Client: This site on small ribosomal subunit protein bS6, from Chloroflexota, mixes greasy strand residues with charged side chains and loops. How does a helical minibinder cover the one while accommodating the others?

The target is: MHSKPGGQCGGQFSLERTLSATGGDLAISLRDYELVVILNPEIGDDLVGESLDRLQQTIATRGGEVVESNPWGRRRLAYPISRHLEGNYVVSQIKLDPGQVPGLESSLRISEDVIRHLIIRTDQ

The starting binder is: FYYLFRYILRLRGRRRKREARYIFRRFYRLFRRLAEEEESEEYREIRIFLIEMLIELKEIIRR

A model of the two together, with the target as the first chain:
């Protein structure tokens, strides 16, 4: 009596939509952060987008979201960093689980594109 | 500002980290307040300077 495998599944339900509907009782707590990255000034403007895309994917893999990215442009540093007199500043607003922040910082520390970074919680 | 760094660096062990955290919070609040003001080139330059100082303080706290 158990040999009726249903080939006709009306799978109109999206797990993504269902999870969004129950987001009010999430066990995961996303918080707002401001992420500042100072990019190596040798990276051309056309490659900055790729660096930011990789950053967005890293954040997304950790369950977070990039809400907004604001390039501040190339700016003279208050003091030199690794023989650089300027850096390319990008300030982003992100959402991330506080437990994932140490991992994100580690990823930024080993990145060749980012000469400095700062992650600051903003929803307090 | 560099005198503040010299003060912190003279401290030892846990006191150095505690003072760096205290100063970090004060600079962080200033950075946030300036971010709420209307943007000007002067405020943006001050925010950039604060970002660099916050990064250095965070390294002291981390160690």
């Amino acid at each position: 009596m158990h040999s009726k495998p249903g080939g006709q599944c009306g799978g109109q339900f999206s797990l993504e939509r269902t999870l969004s509907a129950t987001g009010g009782d999430l066990a995961i707590s996303l918080r707002d952060y401001e992420l500042v990255v100072i990019l190596n000034p040798e990276i051309g403007d056309d490659l900055v987008g790729e660096s930011l895309d990789r950053l967005q994917q890293t954040i997304a893999t950790r369950g977070g979201e990039v809400v907004e990215s604001n390039p501040w442009g190339r700016r003279r540093l208050a003091y030199p960093i690794s023989r650089h007199l300027e850096g390319n500043y990008v300030v982003s607003q992100i959402k991330l689980d506080p437990g994932q922040v140490p991992g994100l910082e580690s990823s930024l520390r080993i990145s060749e594109d980012v000469i400095r970074h700062l992650i600051i919680r903003t929803d307090q | 500002f560099y005198y503040l760094f010299r003060y912190i660096l003279r401290l030892r062990g846990r006191r150095r980290k505690r003072e760096a955290r205290y100063i970090f919070r004060r600079f962080y609040r200033l950075f946030r307040r300036l971010a709420e003001e209307e943007e000007s080139e002067e405020y943006r330059e001050i925010r950039i300077f604060l970002i660099e100082m916050l990064i250095e303080l965070k390294e002291i706290i981390r160690r």

Consultant: We can compare each candidate with the working design, the best so far. All structures and binding effects here are computed, not measured in a laboratory.

Client: Binder Lys58 pairs with target Glu105 and hydrogen-bonds to the target's Ile119 backbone. Does Lys58 to Glu make a stronger binder?

Consultant: No, it is predicted weaker. No reliable pose emerges, but an acid facing Glu105 would probably repel it.

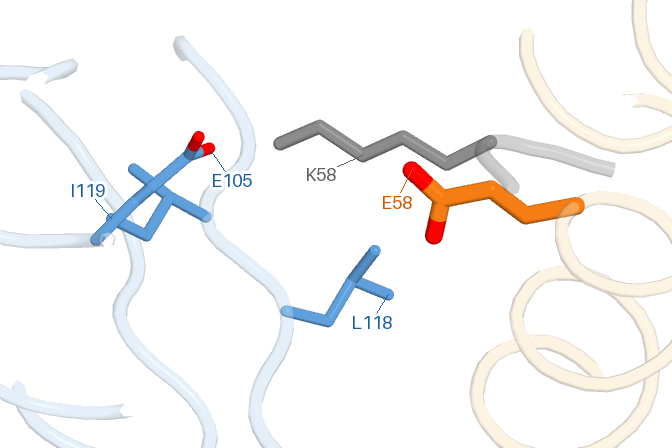
Lys58 to Glu, with the old side chain gray, the new one orange, and target Glu105, Leu118 and Ile119 blue. These views use one predicted model apiece and draw its polar contacts as dashes; the text counts only contacts that most of the models share.

Client: Arg47 pairs with target Glu34 and touches Trp72; Ile55 rests on target Arg116 and Leu118. With Arg47 to Gln and Ile55 to Asp, would binding stay the same?

Consultant: No, predicted binding decreases, and the pose is uncertain. Either losing a salt bridge or burying an acid could be responsible.

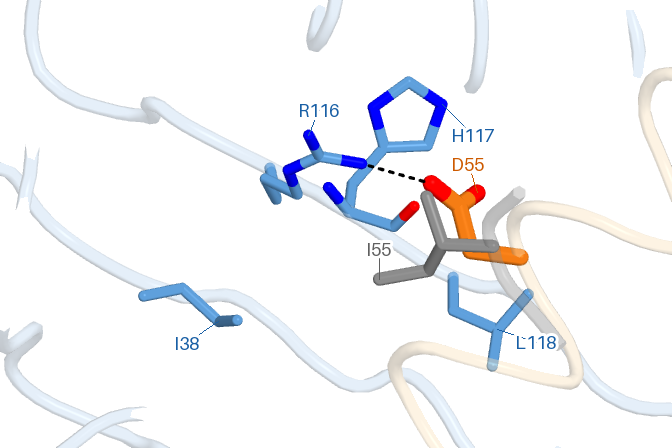
Ile55 to Asp, near target Arg116 and Leu118.

Client: Say whether Ile55 to Phe, at that same contact, raises binding.

Consultant: It lowers it in the model, again without a dependable pose. Phenylalanine is also greasy, so the ring's shape or bulk may be the trouble.

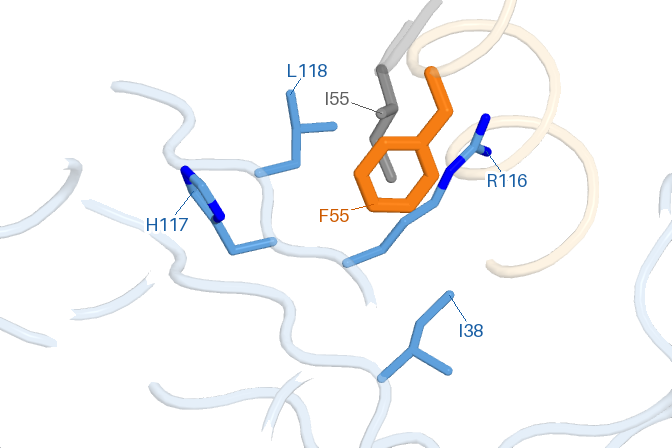
Ile55 to Phe, near target Ile38, Arg116 and Leu118.

Client: Leu4 has no steady contact; Arg44 lies against target Trp72 and the similarly charged Arg75. Is Leu4 to Tyr with Arg44 to Ile stronger?

Consultant: Yes, predicted stronger, and both carry forward. Ile44 keeps the Trp72 contact, plausibly without the repulsion. Tyr4 makes no steady contact, though its share cannot be separated.

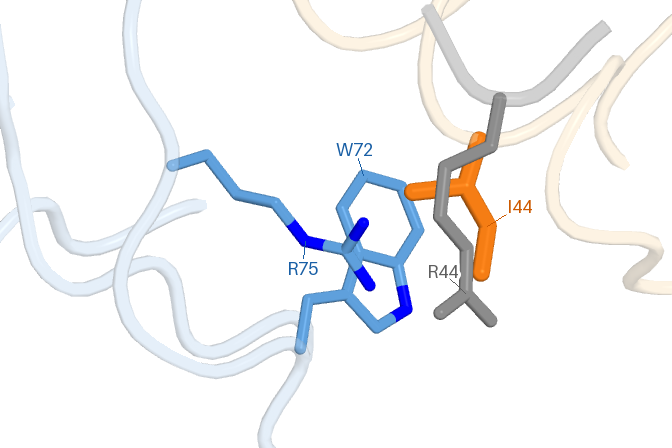
Arg44 to Ile, beside target Trp72 and Arg75.

Client: Phe31 sits against target Glu34 and Ile120. Would Phe31 to Tyr alone leave binding unchanged?

Consultant: No, computed binding increases, so Tyr31 joins the working design. The ring keeps both contacts while its hydroxyl hydrogen-bonds to Glu34, the likely benefit.

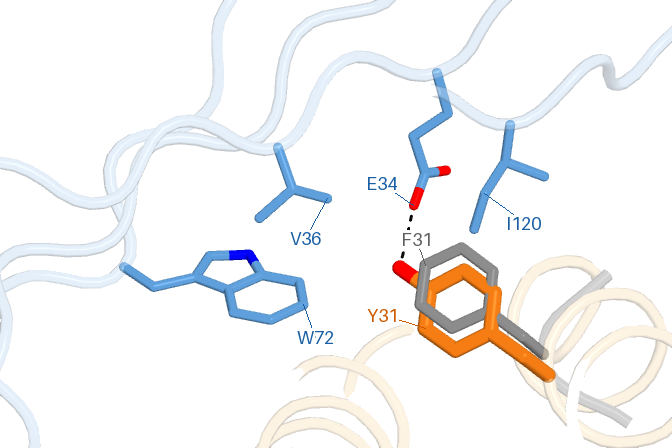
Phe31 to Tyr, near target Glu34 and Ile120.

Client: Glu56 pairs with target Arg116 and touches Ile81 and Ser82. Does Glu56 to Ala raise binding?

Consultant: No, it lowers predicted binding. Alanine only grazes target Tyr79, and probably lacks the reach and charge to link loop and strand.

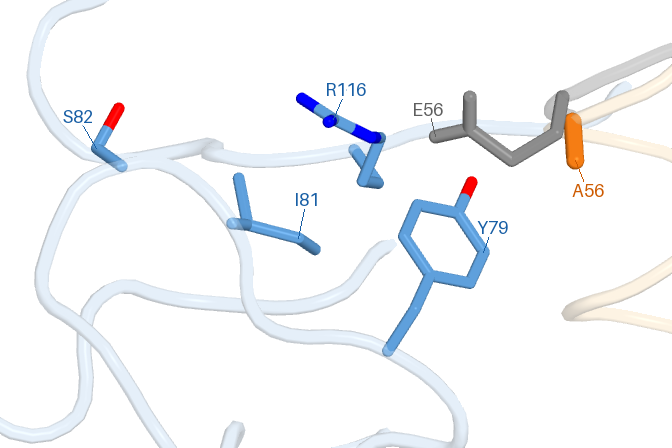
Glu56 to Ala, near target Tyr79, Ile81, Ser82 and Arg116.

Client: Tyr28 covers target Ile120 and hydrogen-bonds to the Arg121 backbone; Arg32 bonds to the target backbone at Arg121 and Thr122. Is Tyr28 to Trp with Arg32 to Tyr stronger?

Consultant: No, weaker in the prediction. The new rings retain Ile120 and Thr122, respectively, but both bonds to Arg121 vanish, which may explain it.

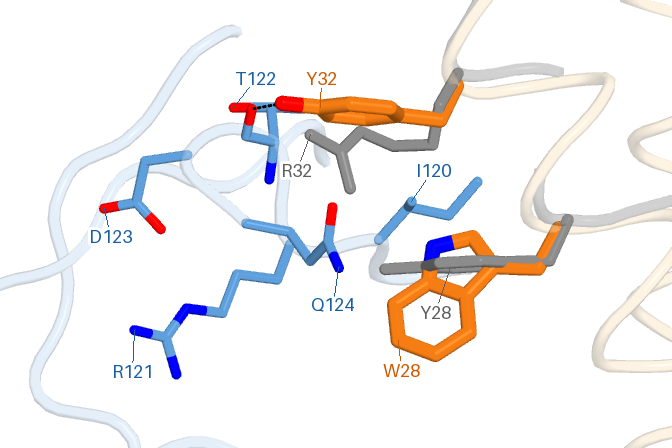
Tyr28 to Trp and Arg32 to Tyr, along target Ile120, Arg121 and Thr122.

Client: Ile51 nestles against target Val36, Trp72 and Leu118, while Lys58 pairs with target Glu105. Would binding hold steady with Ile51 to Thr and Lys58 to Glu?

Consultant: No, it is expected to fall. Thr51 loses Trp72, and Glu58 puts like charges together. Glu58 already fared worse alone, so threonine's cost is unclear.

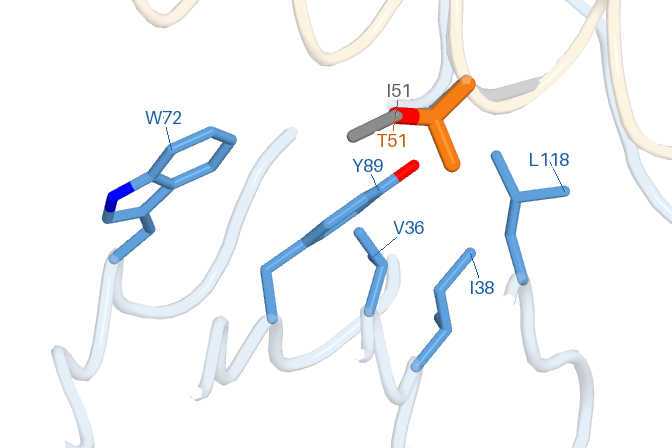
Ile51 to Thr, among target Val36, Trp72 and Leu118.

Client: Arg10 has no steady contact, and Met53 touches target Ile81. Say whether Arg10 to Tyr with Met53 to Tyr raises binding.

Consultant: It does in the model, and both are kept. Tyr53 stays on Ile81, while Tyr10 has no steady partner. Binder Phe5 and Ile8 gain contacts along the target's Tyr79 to Ile81 loop, perhaps outweighing losses elsewhere, but neither mutation can claim sole credit.

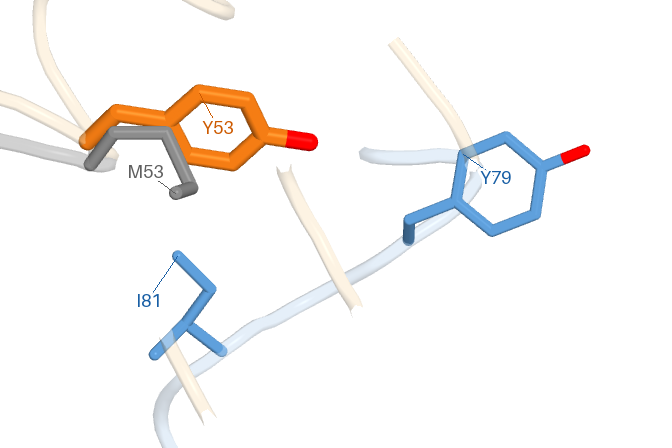
Met53 to Tyr, beside target Tyr79 and Ile81.

Client: Tyr31 engages target Glu34 and Ile120; Glu41 pairs with target Arg75. Is Tyr31 to Lys with Glu41 to Gln stronger?

Consultant: No, it is predicted far weaker. Lys31 finds no lasting partner despite the nearby acid, and Gln41 only brushes Arg75. Losing ring packing and a salt bridge together probably accounts for it.

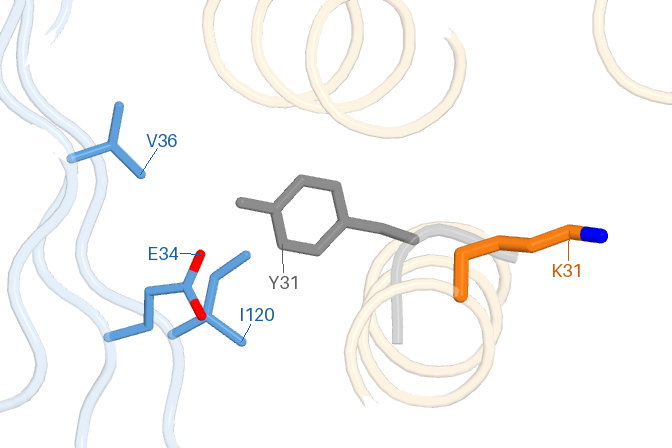
Tyr31 to Lys, near target Glu34 and Ile120.

Client: Glu41 has that salt bridge, and Ile55 contacts target Arg116, His117 and Leu118. Would Glu41 to Lys with Ile55 to Val leave binding the same?

Consultant: No, computed binding drops sharply. Lys41 disengages, presumably repelled by Arg75, and the shorter Val55 loses His117. Both may contribute.

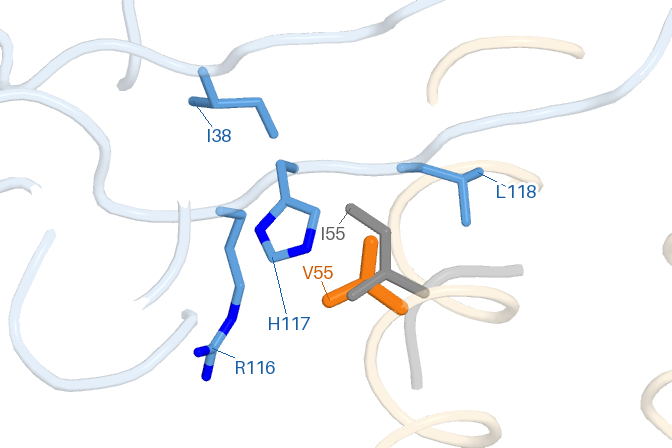
Ile55 to Val, near target Arg116, His117 and Leu118.

Client: Glu39, in a binder loop, just skims target Trp72. Does Glu39 to Gly raise binding?

Consultant: No, the model has it lower. Glycine makes no steady contact, but so small a loss explains little; a floppier loop is one possibility.

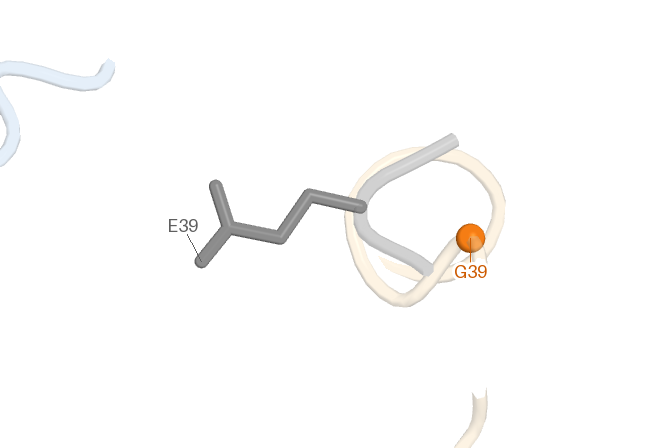
Glu39 to Gly, with the old binder overlaid on the new pose and no target residue close enough to draw.

Client: Ile48 fits against target Trp72, Arg75 and Tyr89. Is the Ile48 to Ala candidate stronger?

Consultant: No, predicted weaker. Alanine still meets both rings but loses Arg75, and binder Tyr2 and Phe5 lose target loop contacts. It probably underfills the space.

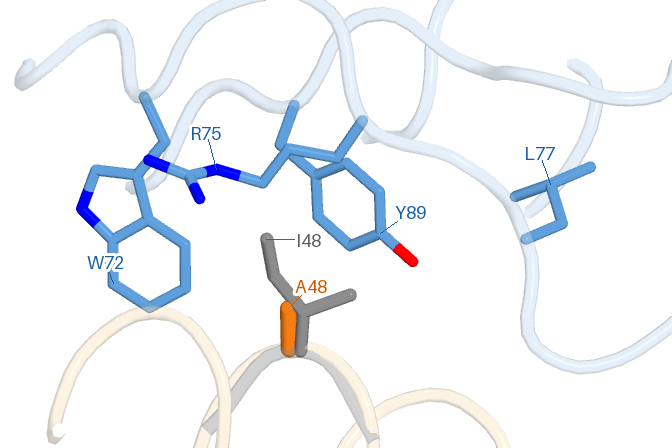
Ile48 to Ala, among target Trp72, Arg75 and Tyr89.

Client: Glu45 initially pairs with target Arg75, but has no steady contact in the working design. Would Glu45 to Ser leave binding unchanged?

Consultant: No, predicted binding increases, and Ser45 is kept. Serine has no steady contact either, and binder Phe49 loses target Ala78, so the contacts don't explain the gain.

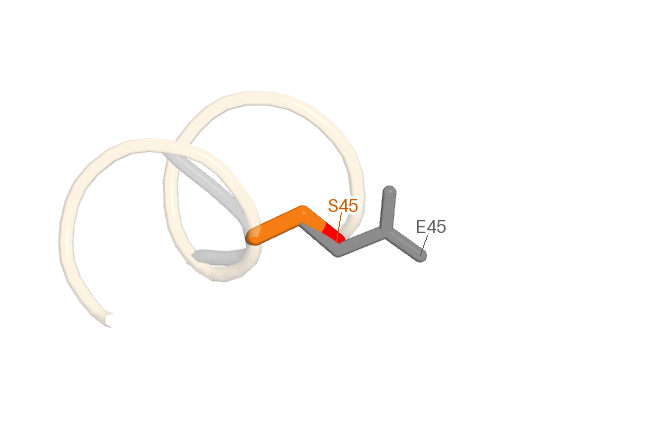
Glu45 to Ser, with no target residue close enough to draw.

Client: Tyr3 has no steady contact; Glu52 touches target Leu77, hydrogen-bonds to Tyr89 and pairs with Arg116. Say whether Tyr3 to His with Glu52 to Asp raises binding.

Consultant: It lowers computed binding. Asp52 keeps Tyr89 and gains target Ala78, but loses Leu77 and Arg116, perhaps through shorter reach. His3 has no steady partner, yet could contribute.

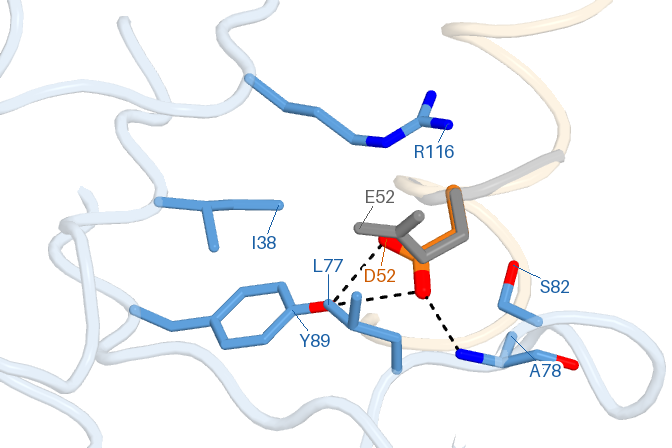
Glu52 to Asp, near target Leu77, Ala78, Tyr89 and Arg116.

Client: Ile48 contacts target Trp72, Arg75 and Tyr89, and Glu52 holds the partners just described. Is Ile48 to Phe with Glu52 to Ile stronger?

Consultant: No, far weaker by prediction. Phe48 keeps all three neighbors, while Ile52 moves onto target Ala78 and Tyr79, giving up the hydrogen bond and salt bridge. That loss is a likely cause, though the ring's bulk may matter too.

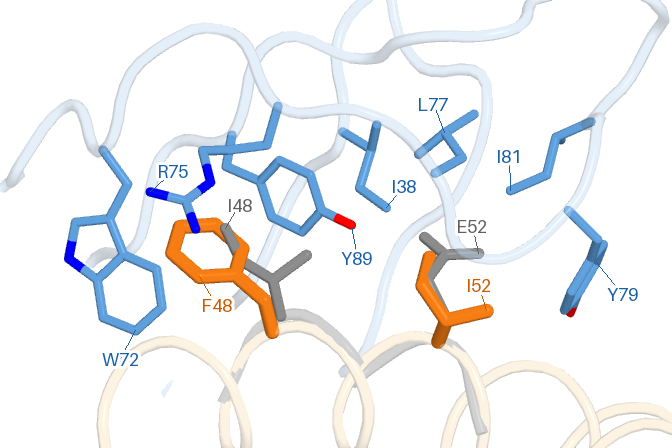
Ile48 to Phe and Glu52 to Ile, near target Trp72, Arg75, Tyr79 and Tyr89.

Client: Glu59 has no steady target contact. Would Glu59 to Asp leave binding the same?

Consultant: No, it decreases in the model. Asp59 has no steady contact either, but binder Glu52 loses its bond to target Tyr89. Aspartate's poorer helix propensity might act indirectly.

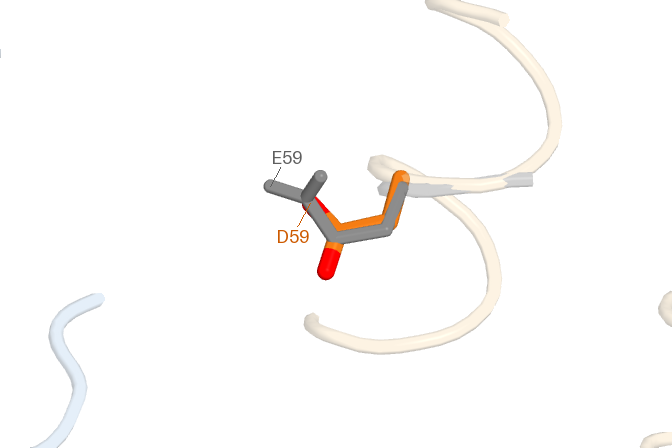
Glu59 to Asp, with no target residue close enough to draw.

Client: Ile48 rests on target Trp72, Arg75 and Tyr89; Lys58 pairs with target Glu105. Does Ile48 to Ala with Lys58 to Arg raise binding?

Consultant: No, it lowers predicted binding. Ala48 again loses Arg75, and Arg58 trades Glu105 for target Leu118 and the Ile119 backbone. Since Ala48 was already unfavorable alone, arginine's effect remains open.

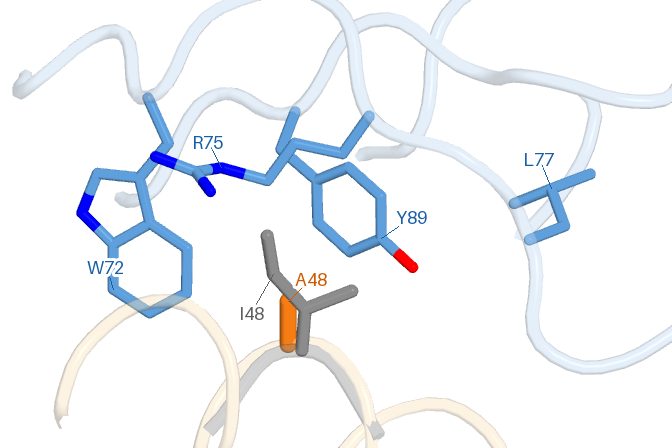
Ile48 to Ala, near target Trp72, Arg75, Leu77 and Tyr89.

Client: Which design comes out best overall?

Consultant: The one carrying Leu4 to Tyr, Arg10 to Tyr, Phe31 to Tyr, Arg44 to Ile, Glu45 to Ser and Met53 to Tyr. It is predicted to bind far better than the start, with a confidently modelled interface.

Its sequence is: FYYYFRYILYLRGRRRKREARYIFRRFYRLYRRLAEEEESEEYISIRIFLIEYLIELKEIIRR

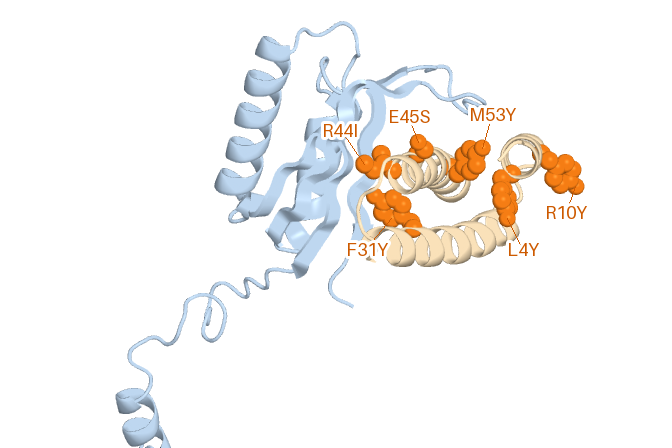
The final complex, with the target pale blue, the binder pale orange and the side chains changed from the start as orange spheres.

Client: So what does this target want from a binder?

Consultant: The predictions favor a branched, greasy core on the binder's third helix: Ile44, Ile48, Ile51 and Ile55 over the target surface around Val36, Trp72, Tyr89 and Leu118. Around it they favor complementary charges: Glu41 for target Arg75, Arg47 for Glu34, Glu52 and Glu56 for Arg116, and Lys58 for Glu105.

At one edge, binder Tyr28 and Tyr31 combine packing on target Ile120 with hydrogen bonds. At the other, binder Tyr2, Phe5, Ile8, Phe49 and Tyr53 cover the loop bearing target Tyr79 and Ile81.

The predictions disfavor like charges facing each other, a ring at binder position 55, alanine at 48 or 56, and shortening or removing the acid at 52, though lessons from paired mutations are less certain. Positions with little contact still deserve care, since Gly39 and Asp59 both lower predicted binding.